# Side-chain swaps in a nanobody against the co-chaperone YbbN

The starting design was a nanobody (VHH) modelled with its CDR1 and CDR3 loops against a largely helical surface of the co-chaperone YbbN. Every structure and outcome here was computed, and nothing was measured.

Target sequence: MQAYKNVLSDDPGNTEARLGLAQAELLQRVQDADPQRVRVEAAEKPGDAQAQIAAADLDLVGGHVDDAFGRLIQTVQRTAGDDRDAVRLRLLELFEVVGADDPRVTAARRALARALF

Starting design: EVQLLESGGGEVQPGGSLRLSCAASGFNFRLYAMSWYRQAPGKQREWVSIINISGATKYAESVKGRFTISRDNAKNTLYLQMSSLRAEDTAVYYCARGLFDNIDEVDEDDLGYWGQGTLVTVKP

Predicted complex (target, then binder):
């Protein structure tokens, strides 16, 4: 993780370092999480941005890419202000982890645009 | 409500310089990529430049080396410094808010909000 941060301090547009940092931070968040509690909280609190963000991280690391994207897009629709910004930015980070060329990312980008308008 | 207000346009001689500003309000400016577009009379709107959340920039080939995009997040303002202006640069210039942070795939259809534009005229 630190090596990526060092590259980005000198070259903030470095694509490889940005991807590596996003992947490392995602894995650390999931490693620190209790999956059962995260899933229970997300189910009990459908409008809670942070609860949905944590559940989307688990979905993505578990290979359930469309579930992660659908969850956050639905959460964008249910939130506003700072909460919506947080959800949008996490979704953009997850797009980067999966890759811009992935058809699921392409579809989810269009869905996000519709949800924000 | 999202508002984008361009200013700084005007008439200038060939080889001259102008600085355009775009005052943004109604959203968290620092969390969005921002772009400049232009439209000459009778022509399609064309992309000019983008600056993303982290400050990375990209330029259309026709303006590279002459135009500089920048942002001041404390003032919620986007800038376009234009130099070595040519007759071909005559257009209405628009700022736009980007929904995505990727500077490699700039798609006009991903822009939800536009300003009214400011006219730049480069005299013959």
């Amino acid at each position: 993780m630190q090596a990526y941060k060092n590259v980005l301090s000198d070259d903030p547009g470095n694509t490889e370092a940005r991807l590596g940092l996003a992947q490392a931070e995602l894995l650390q968040r999931v490693q620190d999480a209790d999956p059962q509690r995260v899933r229970v909280e997300a189910a009990e609190k459908p409008g809670d941005a942070q609860a949905q963000i944590a559940a989307a991280d688990l979905d993505l690391v578990g290979g359930h890419v469309d579930d992660a994207f659908g969850r956050l897009i639905q959460t964008v629709q249910r939130t506003a202000g700072d909460d919506r910004d947080a959800v949008r930015l996490r979704l953009l980070e997850l797009f980067e982890v999966v890759g811009a060329d992935d058809p699921r990312v392409t579809a989810a980008r269009r869905a996000l645009a519709r949800a924000l308008f | 409500e999202v508002q984008l207000l361009e200013s700084g346009g005007g008439e200038v001689q060939p080889g001259g310089s102008l600085r355009l500003s775009c005052a943004a309000s109604g959203f968290n400016f620092r969390l969005y990529a921002m772009s400049w577009y232009r439209q000459a009379p009778g022509k399609q709107r064309e992309w000019v430049s983008i600056i993303n959340i982290s400050g990375a920039t990209k330029y259309a080939e026709s303006v590279k080396g002459r135009f500089t995009i920048s942002r001041d997040n404390a003032k919620n303002t986007l800038y376009l410094q234009m130099s070595s202006l040519r007759a071909e640069d005559t257009a209405v210039y628009y700022c736009a808010r980007g929904l995505f942070d990727n500077i490699d795939e700039v798609d006009e259809d991903d822009l939800g909000y536009w300003g009214q534009g400011t006219l730049v005229t480069v005299k013959p």

Numbering is sequential along each chain rather than by an antibody scheme, and residues belong to the binder unless marked as the target's.

In CDR1, N28 hydrogen-bonded to target D85, L31 lay against target D85 and L89, and Y32 rested on target R88. The backbones of L31 and L99 both hydrogen-bonded to that arginine. In CDR3, L99 met target A113 and F117, F100 met target L92, R109 and L112, and Y113 leaned on target F117. D110 formed a salt bridge with target R109, while E105 sat near the similarly charged target D101.

## Trial 1: S54R + L99I

S54R + L99I ranked better than the start and became the baseline. The β-branched I99 kept the backbone bond to target R88 and extended its hydrophobic contacts from target A113 and F117 to L112 and L116. In CDR2, S54 had grazed target P12, whereas R54 lay against target R18 despite their shared charge. Hydrogen bonds appeared from N28 to target D82 and from Y32 to target D85, and E105 no longer approached target D101. Fuller packing may have helped, but neither swap was tested alone.

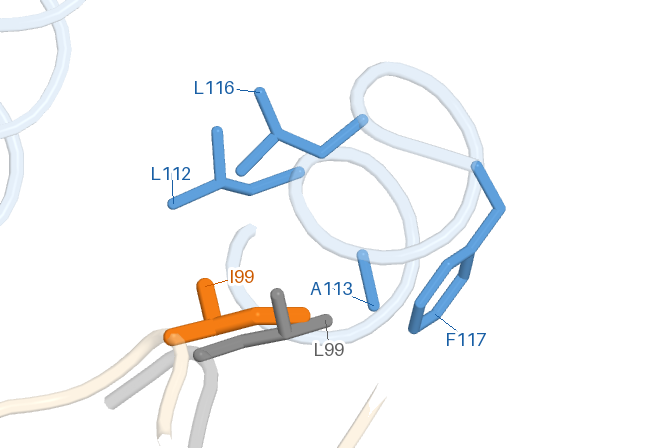
L99I beside target L112, A113, L116 and F117, with the old side chain gray, the new one orange and target residues blue. Each close-up shows one of several predicted models, with close polar atoms joined by dashes; the discussion ignores those that don't recur across predictions.

## Trial 2: N102Q + D109S

N102Q + D109S left the ranking about level, so the baseline stayed. The longer Q102 hydrogen-bonded to target R109, which N102 had only brushed, while position 109 made no lasting contact in either form. The extra bond brought no evident net benefit.

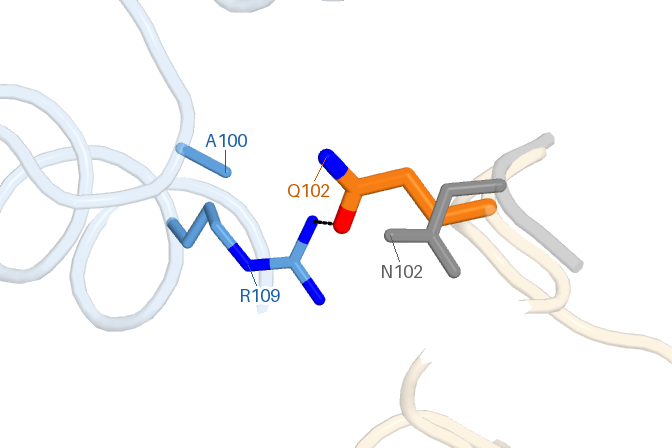
N102Q with target A100 and R109.

## Trial 3: I99L + F100W

I99L + F100W was expected to hurt and was not kept. The larger W100 added target L112 to its contacts with target L92 and R109. However, leucine at 99 gave up target L112, L116 and F117, and Y32 lost its bond to target D85. These losses may have outweighed anything the bigger ring offered.

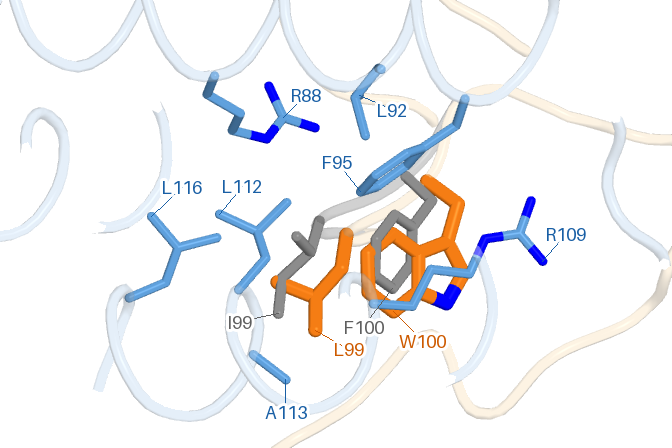
I99L + F100W among target R88, L92, F95, R109, L112, A113 and L116.

## Trial 4: L31N + G112D

With L31N + G112D, the design ranked far better, and both swaps joined the baseline. N31 preserved leucine's packing and backbone bond while adding a hydrogen bond to target D85, whose carboxylate is a natural partner for an amide. D112 settled against target F117, which glycine had scarcely reached. Y32 gained packing against target D85 and N102 bonded to target R109, although N28 lost its bond to target D85 and I99 its contact with target L112. Either swap, or both, could account for the gain.

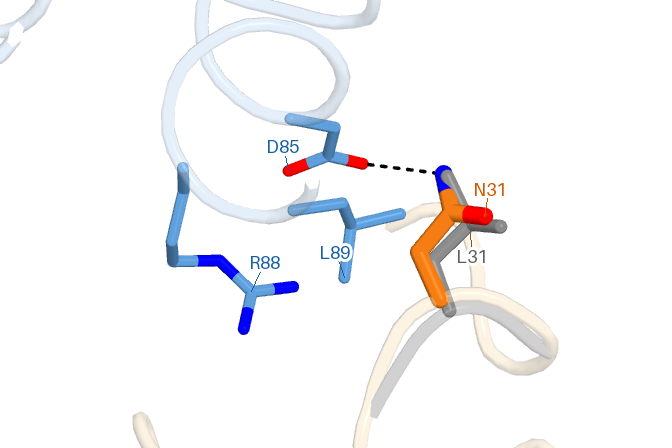
L31N with target D85, R88 and L89.

## Trial 5: Y32I + G98S

The Y32I + G98S variant was predicted to bind far more weakly and was dropped. Tyrosine had hydrogen-bonded to target D85 and packed against both it and target R88. Isoleucine, shorter and without a hydroxyl, only skimmed the arginine. Position 98 lost just a faint contact with target R88, making the missing tyrosine the likelier cause.

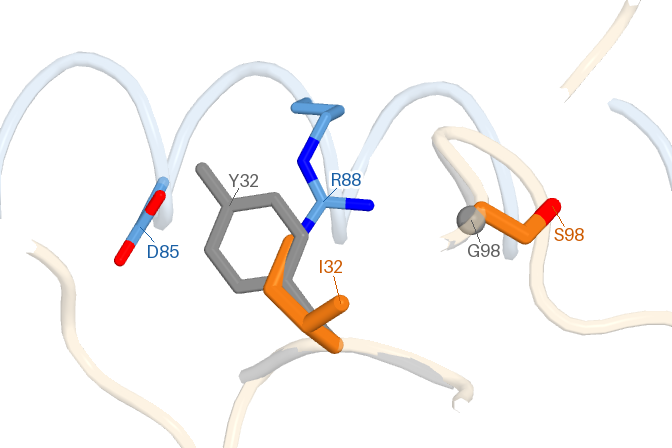
Y32I + G98S with target D85 and R88.

## Trial 6: Y32E + D109R

Y32E + D109R ranked far worse than the baseline. E32 formed a salt bridge with target R88, but replaced the ring and its hydrogen bond with a negative charge beside target D85. That trade probably cost more than it returned, even with N28 bonding to target D85 again. Position 109 remained at the fringe of target F117.

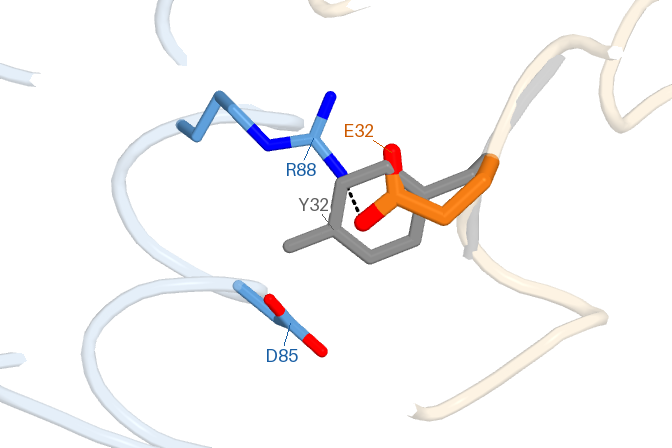
Y32E beside target D85 and R88.

## Trial 7: Y32E + D101M

Y32E + D101M was expected to be a far weaker binder. It could not be placed reliably on the target, so its contacts were unknown. D101 had only brushed target R18 and L92, which made the loss of the well-engaged Y32 the more plausible explanation.

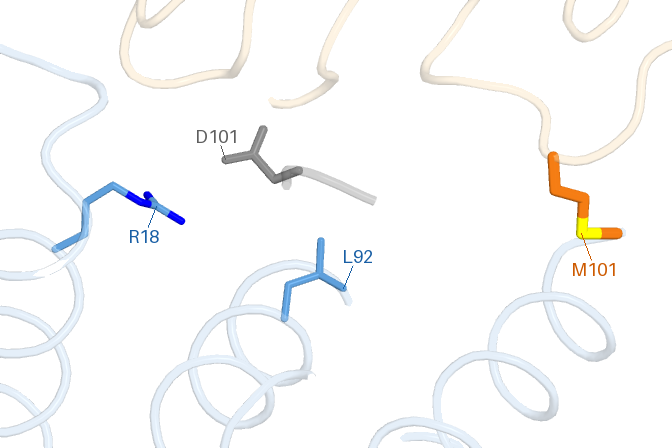
D101M overlaid on the baseline pose, near target R18 and L92.

## Trial 8: N28K + F100V

N28K + F100V was expected to hurt greatly. K28 turned a marginal contact into a salt bridge with target D82, but the smaller V100 no longer reached target L112. N102 exchanged its hydrogen bond to target R109 for packing, and packing was lost between Y32 and target D85 and between A56 and target P12. The new charge pair apparently could not offset a looser fit.

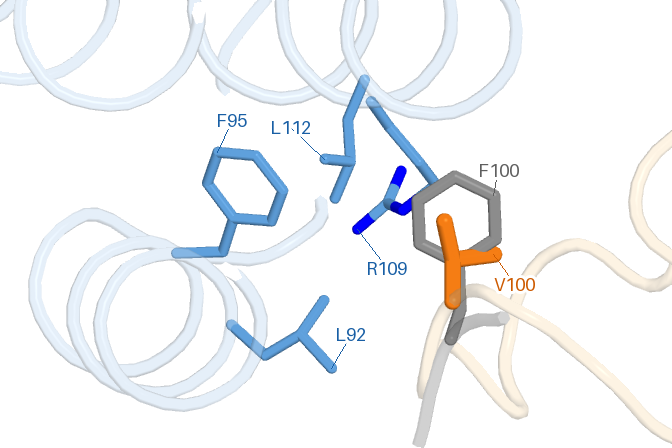
F100V with target L92, F95, R109 and L112.

## Trial 9: N102W + D110L

Predicted binding was far weaker with N102W + D110L. Target R109 lost both its hydrogen bond from N102 and its salt bridge from D110. W102 lay against it instead, and L110 hardly reached it or target F117. This suggested that the arginine's charged end needed polar partners.

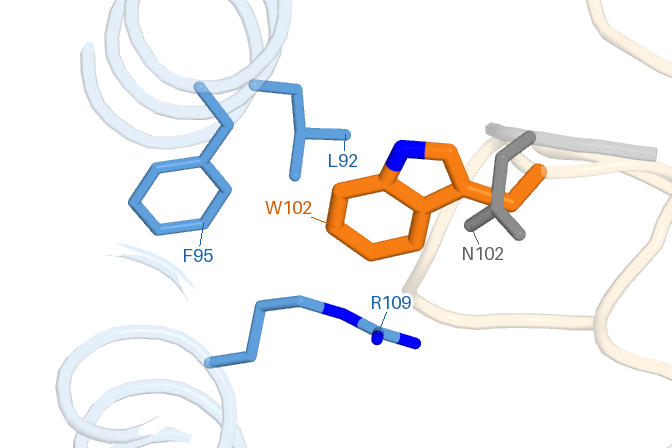
N102W with target L92, F95 and R109.

## Trial 10: I99P + L111D

I99P + L111D ranked far worse, and no dependable pose emerged. I99 had supplied a backbone bond to target R88 and packing against target A113, L116 and F117, while L111 had grazed that phenylalanine. Proline may have distorted CDR3, although the new charge at 111 could also have contributed.

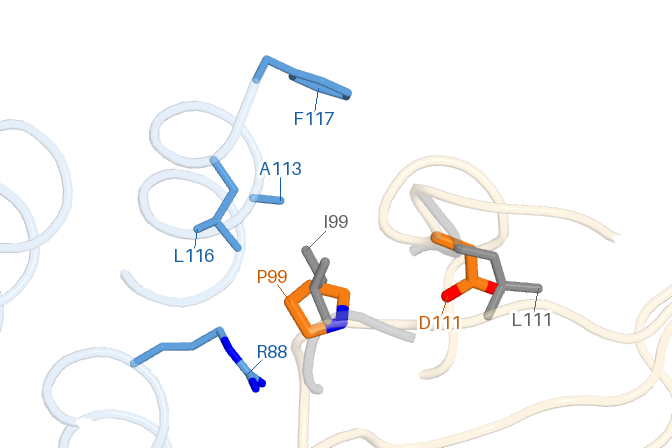
I99P + L111D with target R88, A113, L116 and F117.

## Trial 11: N31E + D101Y

The design carrying N31E + D101Y was predicted to bind far more weakly. Its placement was uncertain, so only the old contacts offered clues. Glutamate would put an acid where N31 had bonded to target D85, and tyrosine would add bulk near target R18 and L92.

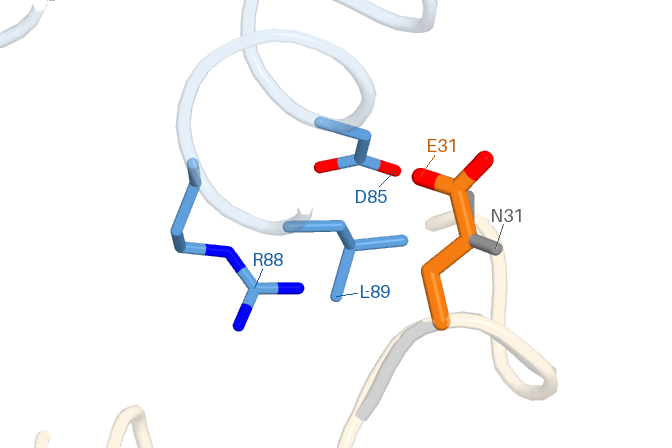
N31E overlaid on the baseline pose, with target D85, R88 and L89.

## Trial 12: N28V + N31D

N28V + N31D was expected to hurt severely. D31 kept the backbone bond to target R88 and the packing against target L89, but faced target D85 with a like charge instead of a hydrogen bond. Since aspartate and asparagine are similar in size, charge was a likely cause. V28 also lost asparagine's light contacts with target D82 and D85.

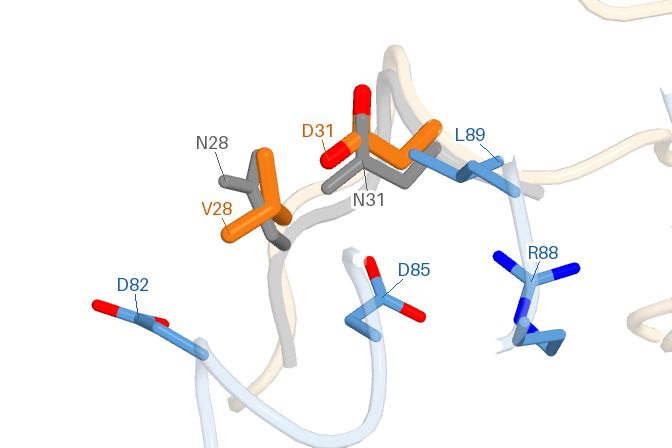
N28V + N31D with target D82, D85, R88 and L89.

## Trial 13: N31D + Y32E

Together, N31D + Y32E ranked far worse and gave no trustworthy pose. Both original side chains had hydrogen-bonded to target D85, and two carboxylates in their place would probably repel it.

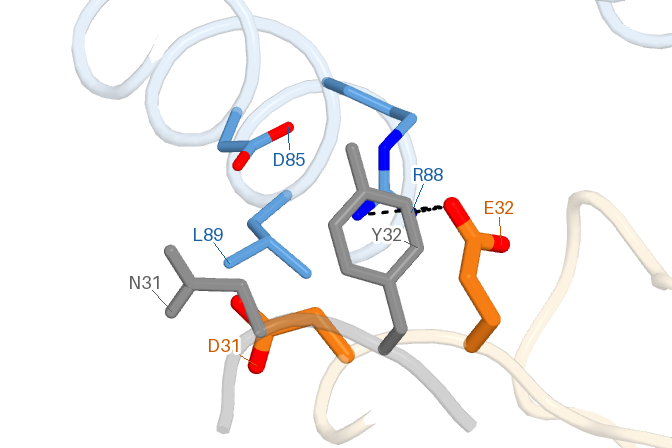
N31D + Y32E with target D85, R88 and L89.

## Trial 14: N28F + N52R

N28F + N52R was expected to make a far weaker binder, and its position on the target was unresolved. N28 had only grazed target D82 and D85, as N52 had target R18, so the old contacts did not explain so large a drop.

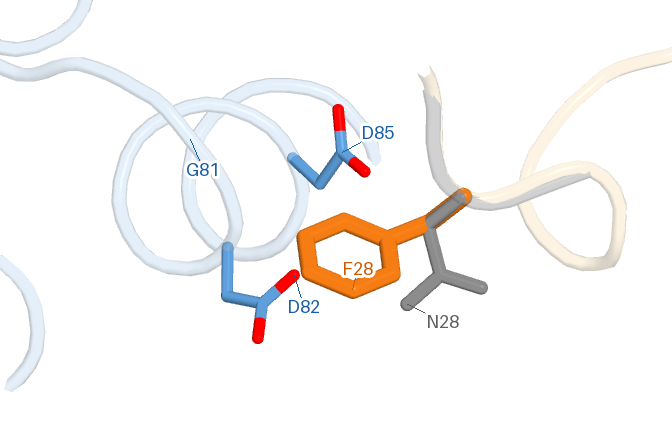
N28F overlaid on the baseline pose, near target G81, D82 and D85.

## Trial 15: E105N + L111I

E105N + L111I was predicted to bind more tightly and became the baseline. Position 105 had no persistent target contact before or after, and position 111 stayed at the edge of target F117. The contacts did not account for the gain; an effect on loop shape or overall charge was possible.

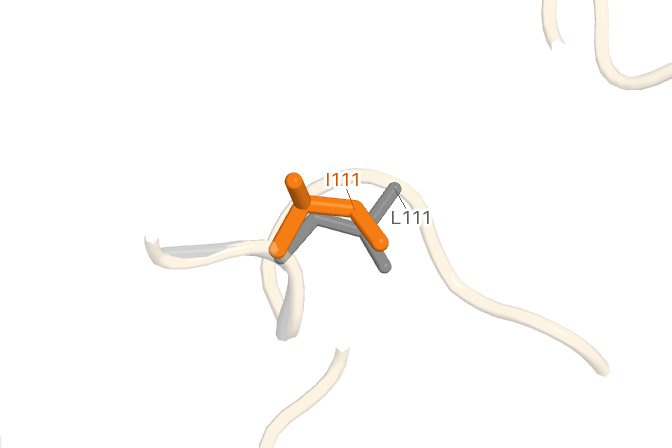
L111I, with no target residue near enough to be drawn.

## Trial 16: Y32R + G55P

Y32R + G55P ranked far worse than the new baseline. R32 still lay against target R88, but brought two positive charges together and lacked tyrosine's bond to target D85, a plausible source of the drop. Position 55 remained in glancing contact with target P12. N28 regained a bond to target D85, while I99 lost target L116.

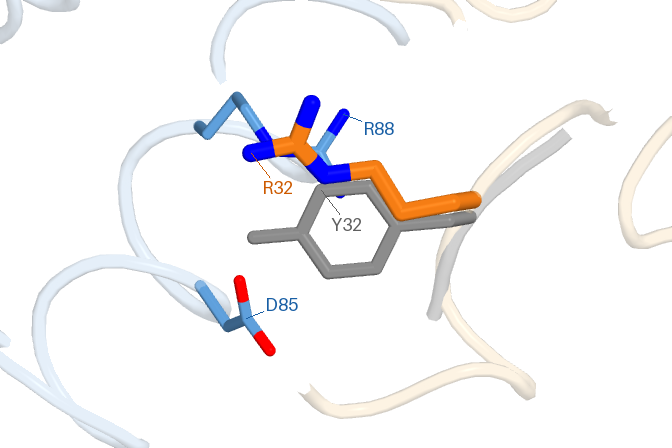
Y32R beside target D85 and R88.

## Trial 17: Y32F + R54K

Y32F + R54K was expected to be a weaker binder and was set aside. F32 retained the ring's packing against target D85 and R88 but lacked the hydroxyl for the hydrogen bond. K54 left target R18 and only brushed target P12. The decline was milder than with other Y32 replacements, suggesting that the ring itself mattered, though each came with a second swap.

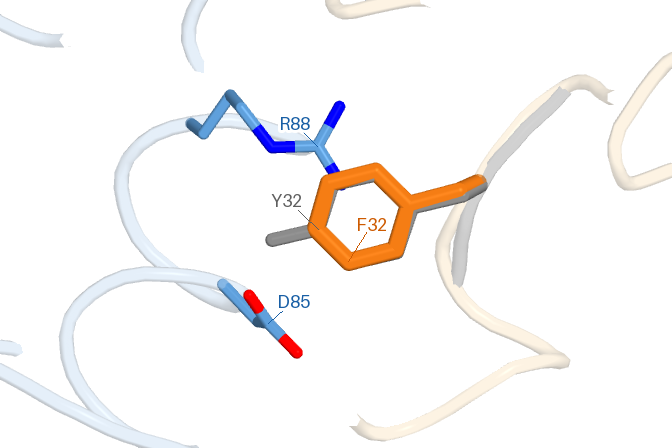
Y32F beside target D85 and R88.

## Final design: L31N + S54R + L99I + E105N + L111I + G112D

The best design came from trial 15 and also carried the swaps of trials 1 and 4. It ranked far better than the start, with a confidently predicted interface.

Final sequence: EVQLLESGGGEVQPGGSLRLSCAASGFNFRNYAMSWYRQAPGKQREWVSIINIRGATKYAESVKGRFTISRDNAKNTLYLQMSSLRAEDTAVYYCARGIFDNIDNVDEDDIDYWGQGTLVTVKP

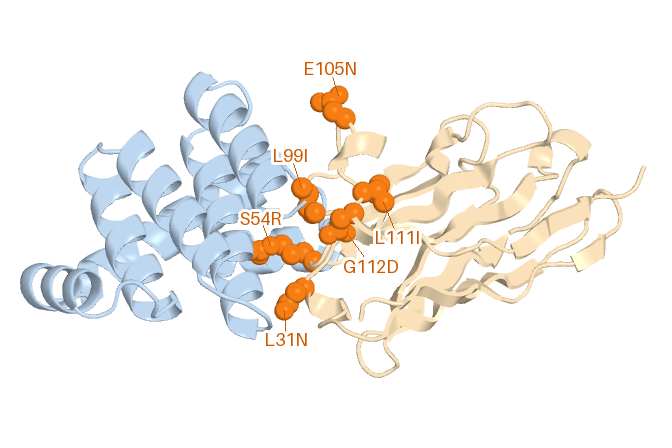
The whole final complex, with the target pale blue, the binder pale orange and side chains that differ from the start as orange spheres.

## What the predictions favored

In CDR1, the predictions favored neutral hydrogen-bond donors facing the target's acids: N28 for target D82, and N31 and Y32 for target D85. Target R88 was held by the Y32 ring and the backbones of positions 31 and 99.

In CDR3, they favored a branched hydrophobic I99 against target A113, L116 and F117, and an aromatic F100 against target L92, R109 and L112. The amide of N102 and the acid of D110 paired with target R109, and D112 rested on target F117. CDR2 added packing from I53, R54 and A56 against target L89, R18 and P12, respectively.

The disfavored variants had acids at 31, replacements for Y32 (especially charged or non-aromatic ones), proline at 99, valine or tryptophan at 100, hydrophobic residues at 102 and 110, or bulky ones at 28 and 52. Because every trial paired two swaps, these single-position preferences remain inferences.